# A minibinder against a plant leucine-rich repeat protein

The target is a leucine-rich repeat-containing N-terminal plant-type domain-containing protein from fabids, possibly represented here by a single domain.

Target sequence: MKPRTSLCFLSLIYTLSFVASDTLPSNEVWALRSFKEAVYEDLYQVLSDWDTVEADPCNWFGVTCTMVRDHVIKLNISASSLKGFLAPELGQLTHLQELILHGNNLIGTIPRELGDLKYLRVLDLGMNQLTGPIPPEFGNLTQVVKM

The starting binder, 73 residues long: MLIITREEAEESGRYVVEVDGQEYVASLDEDEGYTSVNPVEELDDGSYAVRPAEGKDISEETRAAVRAEVRAQ

Modelled complex:
């Protein structure tokens, strides 16, 4: 028996024998997909690699995960001229430490669900076209040191 | 295609490094997180064109080397 194509064999070994390196929870993958779906114009195509079929979301532009790839801890997509809305599903990234979307063309309101991000240390939504009040749920963001 | 200077990248916590003759950008993560790695091309004016990673073309060994080089900055 010969080792077949290394891609299939390595993928099978990774999934069969070792779960020390987890995949992202489905709700965190859904949160990232919902963010991309809420963008209606990606002029610089910075989200073009956010392909959901075979891609590891931890390799997507602007995404940082834990080293074992079991949670998203940072999302930084700045200066990219994205047009769209902030998806409330981003509140499901409950291990997120940094959300940096500075310098885009985001519109609409800031979702209250971002108040669920209890580990958030950096929140930078500046230089966008967001409207409306800061949600009162942001009182829960006790670790933010830059806003 | 996103065009950014080295200074602009560093203001957002991103660093351009070279591994095996190819330049990449990645975020500095002090906790050694698994950061995304994107190839870049230096333009004639010294700025960089950042392309979204076509992730299946960058090996995990290369990604780790890029992250280590960024942390050494």
């Amino acid at each position: 028996m010969k080792p077949r194509t290394s891609l299939c064999f390595l993928s099978l070994i990774y999934t069969l024998s070792f779960v020390a390196s987890d995949t992202l929870p489905s709700n965190e993958v859904w949160a990232l997909r919902s963010f991309k779906e809420a963008v209606y114009e990606d002029l610089y195509q910075v989200l073009s690699d956010w392909d959901t079929v075979e891609a590891d979301p931890c390799n997507w532009f602007g995404v940082t995960c834990t080293m074992v790839r079991d949670h998203v801890i940072k999302l930084n997509i700045s200066a990219s001229s994205l047009k769209g809305f902030l998806a409330p599903e981003l509140g499901q990234l409950t291990h997120l430490q940094e959300l940096i979307l500075h310098g885009n063309n985001l519109i609409g309101t800031i979702p209250r669900e971002l108040g669920d991000l209890k580990y958030l240390r950096v929140l930078d939504l500046g230089m966008n076209q967001l409207t409306g009040p800061i949600p009162p749920e942001f009182g829960n963001l006790t670790q933010v040191v830059k806003m | 295609m996103l065009i950014i200077t080295r200074e602009e990248a560093e203001e957002s916590g991103r660093y351009v490094v070279e591994v095996d003759g190819q330049e990449y950008v990645a975020s500095l993560d002090e906790d050694e997180g698994y950061t995304s790695v994107n190839p870049v091309e230096e333009l004639d004016d010294g700025s960089y064109a950042v392309r979204p990673a076509e992730g299946k073309d960058i090996s995990e060994e290369t990604r780790a080397a890029v992250r280590a080089e960024v942390r050494a900055q």

The site spans the target's Y44–D49 loop, a short helix bearing C58 and N59, the W60–R69 stretch, and a strand presenting K74 and N76, with R121 nearby. All structures and outcomes are computed predictions, with no laboratory measurement behind them. Each mutant is made from, and compared with, the best design so far, called the parent.

1. For the N38K mutant, predicted binding deteriorates sharply. In the parent, the binder's strand residue N38 rests against target F61. Lysine adds length and positive charge, but the mutant cannot be placed reliably on the target, so the cause remains unclear.

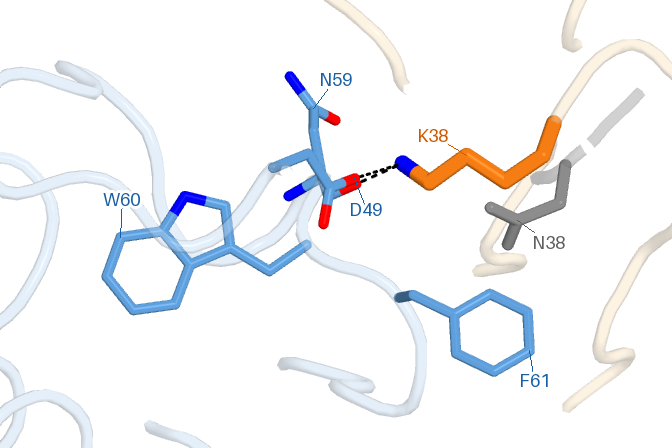
N38K near target D49, N59, W60 and F61, with the old side chain gray, the new one orange and target residues blue. Throughout, dashed lines are the polar contacts of just the one model drawn; the discussion ignores those that don't recur across predictions.

2. With L2A+E54F, modelled binding suffers badly. The binder's loop residue L2 lies against target Y44 and V46, while its E54 only grazes target D49. No credible complex emerges. Alanine would give up much of a hydrophobic contact, although the new phenylalanine may also be responsible.

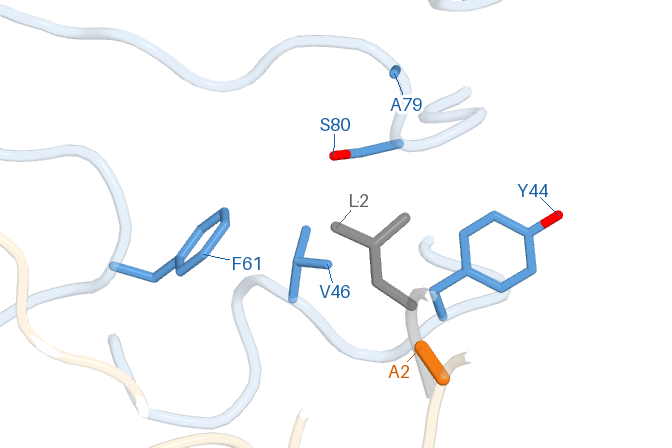
L2A overlaid on the parent's pose, near target Y44, V46 and F61.

3. The E32Y+N38I+R63M substitutions greatly reduce predicted affinity. In the parent, E32 brushes target M67, N38 meets target F61, and R63, in the second helix, hydrogen-bonds to target N59. Methionine cannot reproduce that bond, but with three mutations and an uncertain pose, none can be singled out.

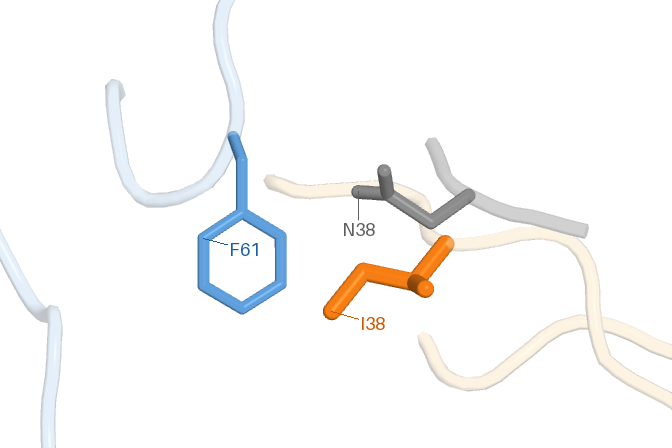
N38I overlaid on the parent's pose, beside target F61.

4. D29Y+E32I+S36V produces far looser computed binding, with no dependable pose. Besides altering the marginal E32, it removes the salt bridge from binder D29 to target K74. It also replaces the binder's loop residue S36, which hydrogen-bonds to the backbone of target W60, G62 and V63. Valine is branched and has no hydroxyl, so it plausibly fits this polar niche poorly.

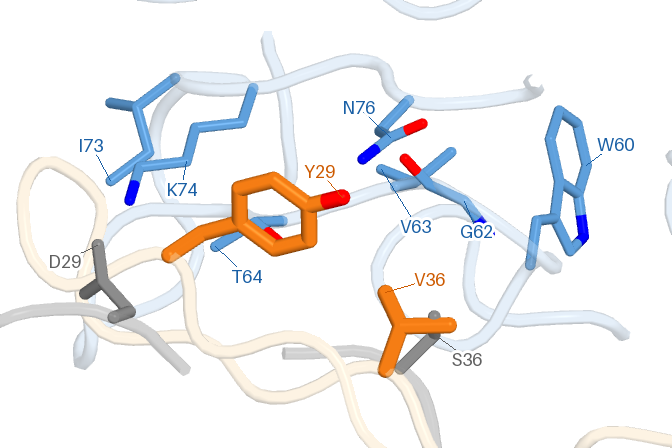
S36V and D29Y overlaid on the parent's pose, near target W60, G62, V63 and K74.

5. Introducing D31I markedly decreases predicted affinity. The binder's loop residue D31 forms a salt bridge with target R121, which isoleucine cannot do. This lone mutation leaves the pose unresolved, suggesting that the charge pair helps hold the loop in place.

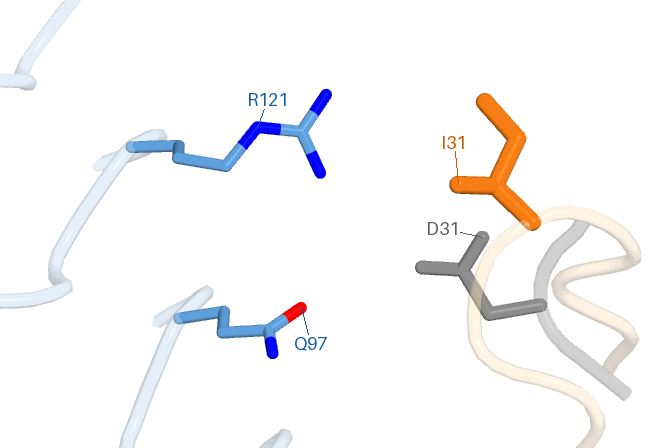
D31I near target Q97 and R121.

6. For the S27D mutant, predicted binding improves greatly. S27, on the binder's second strand, has no consistent partner, whereas aspartate lies against target N76 and hydrogen-bonds to it. Elsewhere, binder R14 gains contact with target F61, binder D29 with target T64, and the backbone of binder L28 bonds to target K74. A carboxylate suits these amide and amine neighbours and seems to seat the surrounding region better. This mutant becomes the parent.

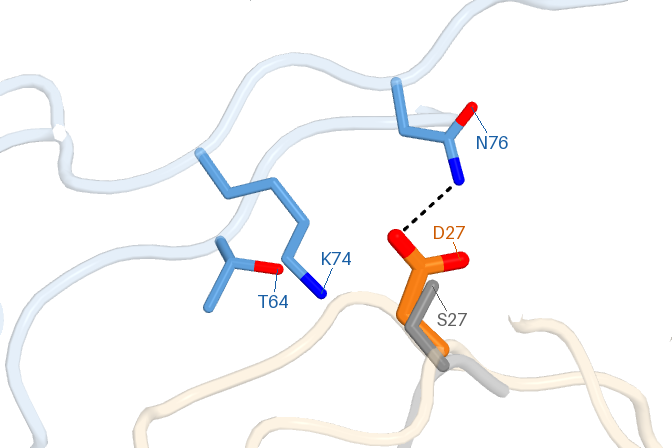
S27D near target T64, K74 and N76.

7. With V16I+E32D+N38K, modelled binding is essentially unaffected. Binder position 16 stays off the interface, and position 32 still only skims target M67. K38 replaces glancing contacts with a salt bridge to target D49, a hydrogen bond to the target's N59 backbone and packing against target F61. However, binder R14 loses a hydrogen bond to target N76, perhaps offsetting the gain. The parent is retained.

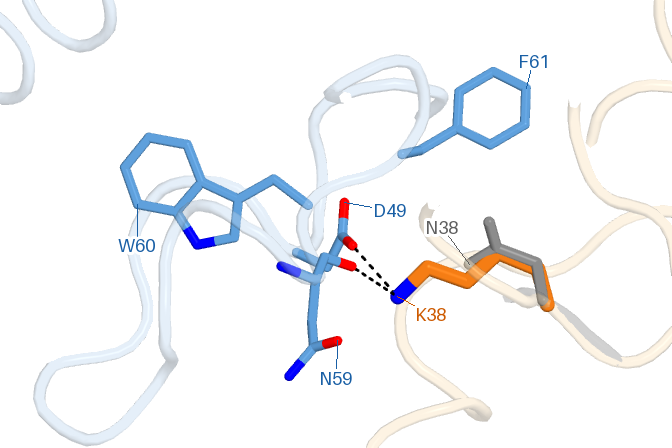
N38K near target D49, N59, W60 and F61.

8. The L2S+R14E substitutions steeply reduce predicted affinity, and no reliable complex is found. Serine offers target Y44 and V46 little nonpolar surface. R14, on the binder's first strand, lies against target F61 and hydrogen-bonds to both side chain and backbone of target N76; glutamate is shorter and cannot donate such bonds. Either loss could account for the result.

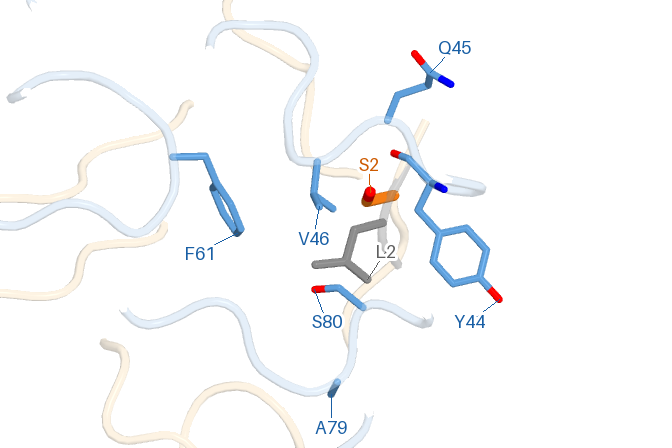
L2S overlaid on the parent's pose, near target Y44, V46 and F61.

9. S12Y+S36D produces much looser computed binding, leaving the pose uncertain. S12, in the binder's first helix, hydrogen-bonds to target S78 and, through its backbone, to target N76. Tyrosine may be too large there, while aspartate at binder position 36 would press a charge against the target's W60–V63 backbone. The two effects cannot be separated.

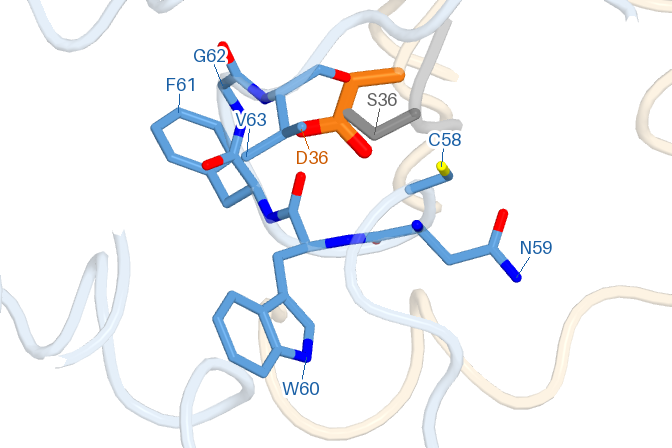
S36D overlaid on the parent's pose, near target N59, W60, G62 and V63.

10. Introducing R14F+E32K+A53S strongly decreases predicted affinity, with no convincing placement. Binder E32 and A53 are peripheral loop residues, the latter just reaching target S48 and D49. Position 14 is therefore the likeliest suspect: phenylalanine might still meet target F61, but cannot keep arginine's hydrogen bonds to target N76.

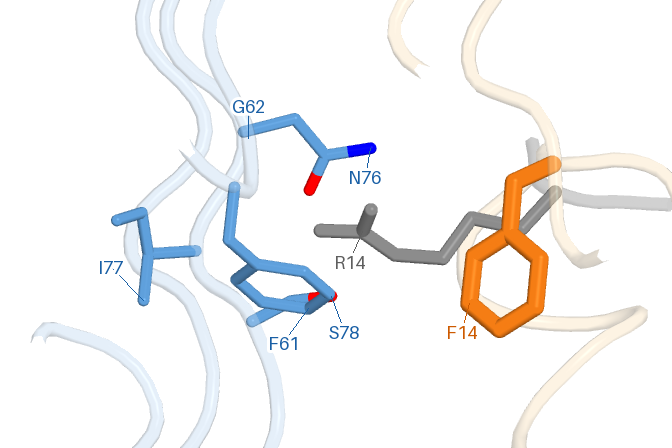
R14F overlaid on the parent's pose, near target F61, N76 and S78.

11. For the N38K+R63K mutant, predicted binding improves. K38 again pairs with target D49, bonds to the target's N59 backbone and lies along target F61, an arrangement suited to a nonpolar stem with a charged tip. K63 keeps arginine's hydrogen bond to target N59 but not its packing. Both mutations are carried forward, and neither can take sole credit. N38K has now appeared with three different outcomes, so its value seems to depend on the surrounding sequence.

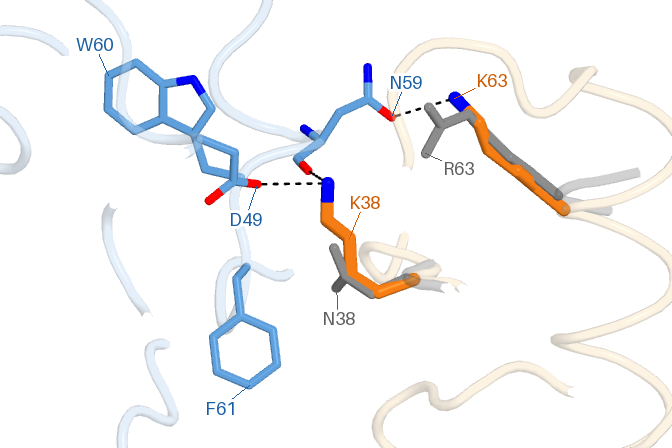
N38K and R63K near target D49, N59, W60 and F61.

12. With S36I+P52K, modelled binding suffers severely, and no trustworthy pose remains. Isoleucine puts a bulky branch where binder S36 bonds to the target's backbone. The binder's loop residue P52 nestles against target V46, D49 and F61, and lysine replaces its compact ring with a flexible, charged chain. Either mutation could be disruptive.

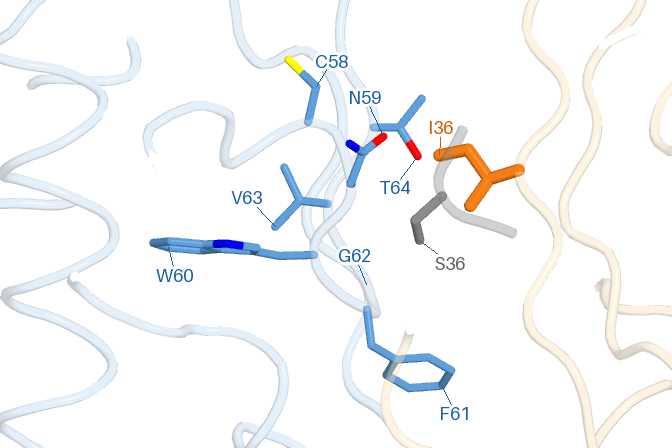
S36I near target N59, W60, G62 and V63.

13. The D27N+L28F+Y34L substitutions greatly reduce predicted affinity, giving no secure placement. Asparagine removes the binder's negative charge beside target K74 and N76, and binder L28 bonds to K74 only through its backbone. The binder's loop residue Y34 lies against target C58, C65, M67 and R69 and hydrogen-bonds to target N59 and R69. Leucine lacks both its ring and its hydroxyl, a plausible but unisolated cause.

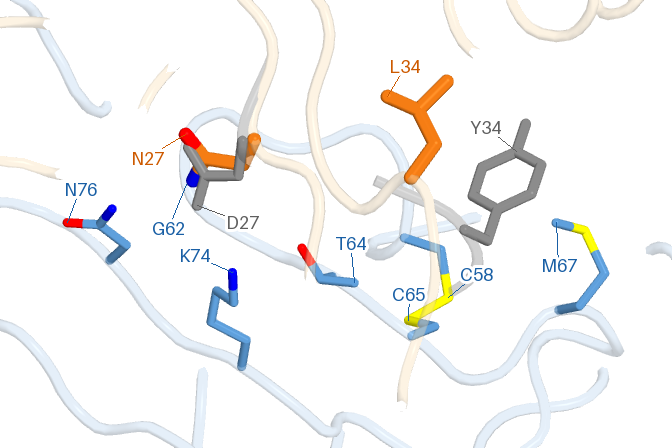
Y34L and D27N overlaid on the parent's pose, near target C65, M67, K74 and N76.

14. R14L produces far looser computed binding, without a well-defined complex. In this parent, arginine lies against target F61 and N76 and hydrogen-bonds to the target's N76 backbone and S78. Leucine supplies only nonpolar bulk. This single mutation, consistent with the mutants carrying R14E and R14F, suggests that the position needs arginine's reach and hydrogen-bond donors.

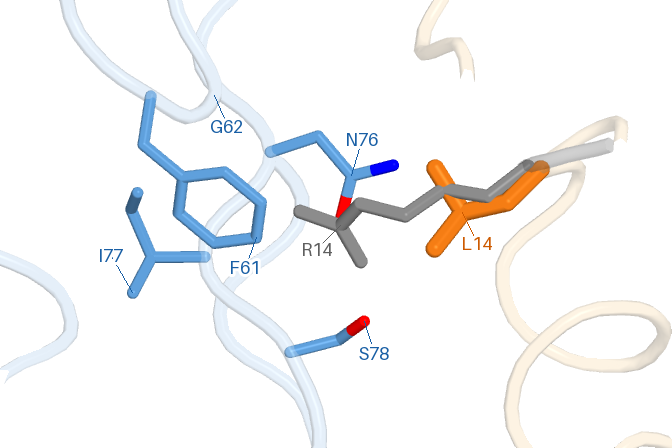
R14L overlaid on the parent's pose, near target F61, N76 and S78.

15. Introducing E10R+V16I+Y48F increases predicted affinity. These positions lie in the binder's first helix, first strand and fourth strand, and none touches the target consistently before or after. The only interface change is that binder R14 stops packing against target N76, so the contacts do not explain the gain. All three mutations enter the parent.

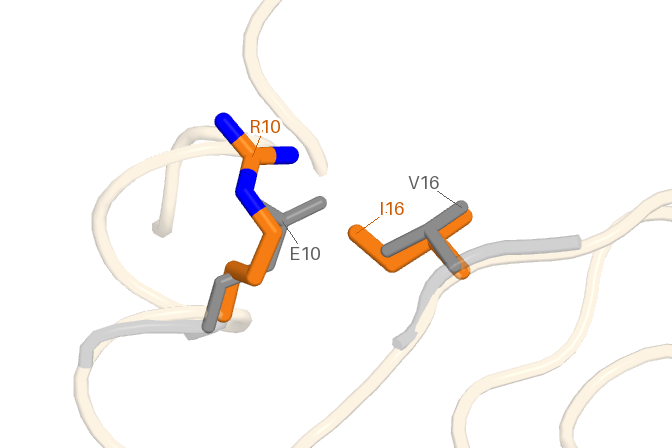
E10R and V16I, with no target residue close enough to draw.

16. For the L28K+S36Q+K56Y mutant, predicted binding deteriorates sharply. Binder K28 keeps the backbone bond to target K74. Binder Y56 trades lysine's contact with target V53 for packing and hydrogen bonds at target D49 and N59. Binder Q36 bonds to the target's C58 backbone but loses serine's bonds to W60, G62 and V63. Binder Y34 also loses packing against target N59 and C65, and binder D29 against target T64. The longer glutamine may displace the loop, outweighing the new contacts.

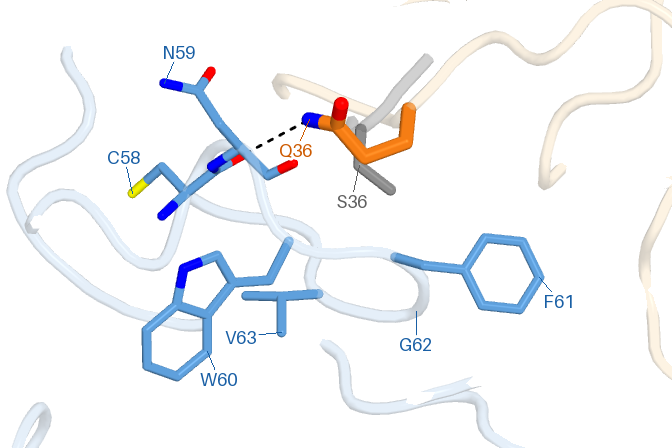
S36Q near target C58, N59, W60, G62 and V63.

17. With Y15L, modelled binding is about the same. Neither side chain at this binder strand position engages the target. Binder S12 now bonds to target S78 through its backbone, binder D29 leaves target T64, and binder D31 replaces D29 as the like charge near target E98. These shifts have little apparent net effect, and the parent is retained.

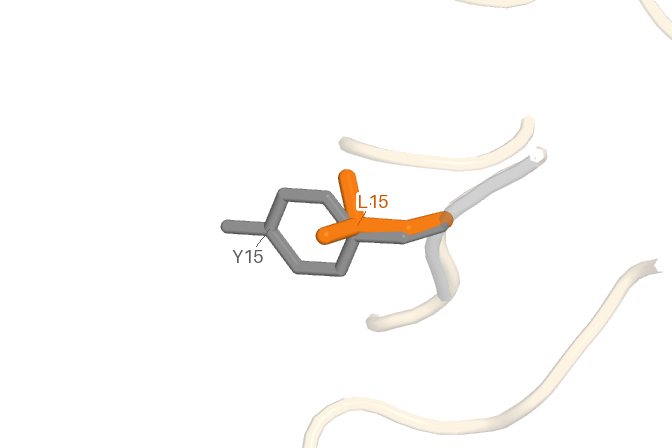
Y15L, with no target residue close enough to draw.

The best design is mutant 15, which carries E10R+V16I+S27D+N38K+Y48F+R63K and is predicted, with a confidently modelled interface, to bind far better than the starting design.

Its sequence: MLIITREEARESGRYIVEVDGQEYVADLDEDEGYTSVKPVEELDDGSFAVRPAEGKDISEETKAAVRAEVRAQ

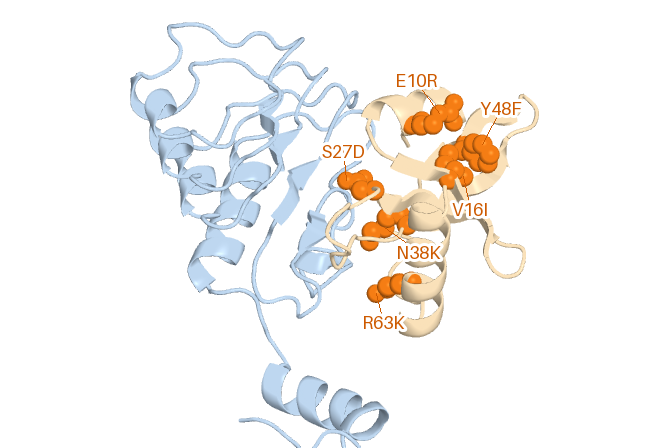
The final complex, with the target pale blue, the binder pale orange and side chains differing from the start as orange spheres.

The predictions favor a binder that matches this target's polar groups closely. The clearest evidence comes from single mutations: aspartate at binder position 27 for target N76 and, in the final design, a salt bridge with K74; arginine at 14 for target F61, N76 and S78; and aspartate at 31 for target R121.

Combined mutations suggest keeping a small hydroxyl at binder position 36 against the target's W60–V63 backbone, and tyrosine at 34 against target C58, N59, C65, M67 and R69. They also point to leucine at 2 and proline at 52 for the nonpolar patch of target Y44, V46 and F61. Lysine at 38 reaches target D49, but is favored only alongside D27 and K63, the latter bonding to target N59.

The predictions disfavor hydrophobic replacements for binder R14 and D31, and every mutant with a larger residue at position 36 fares much worse. Extra contacts elsewhere appear a poor exchange for that serine's hydrogen bonds to the target's backbone.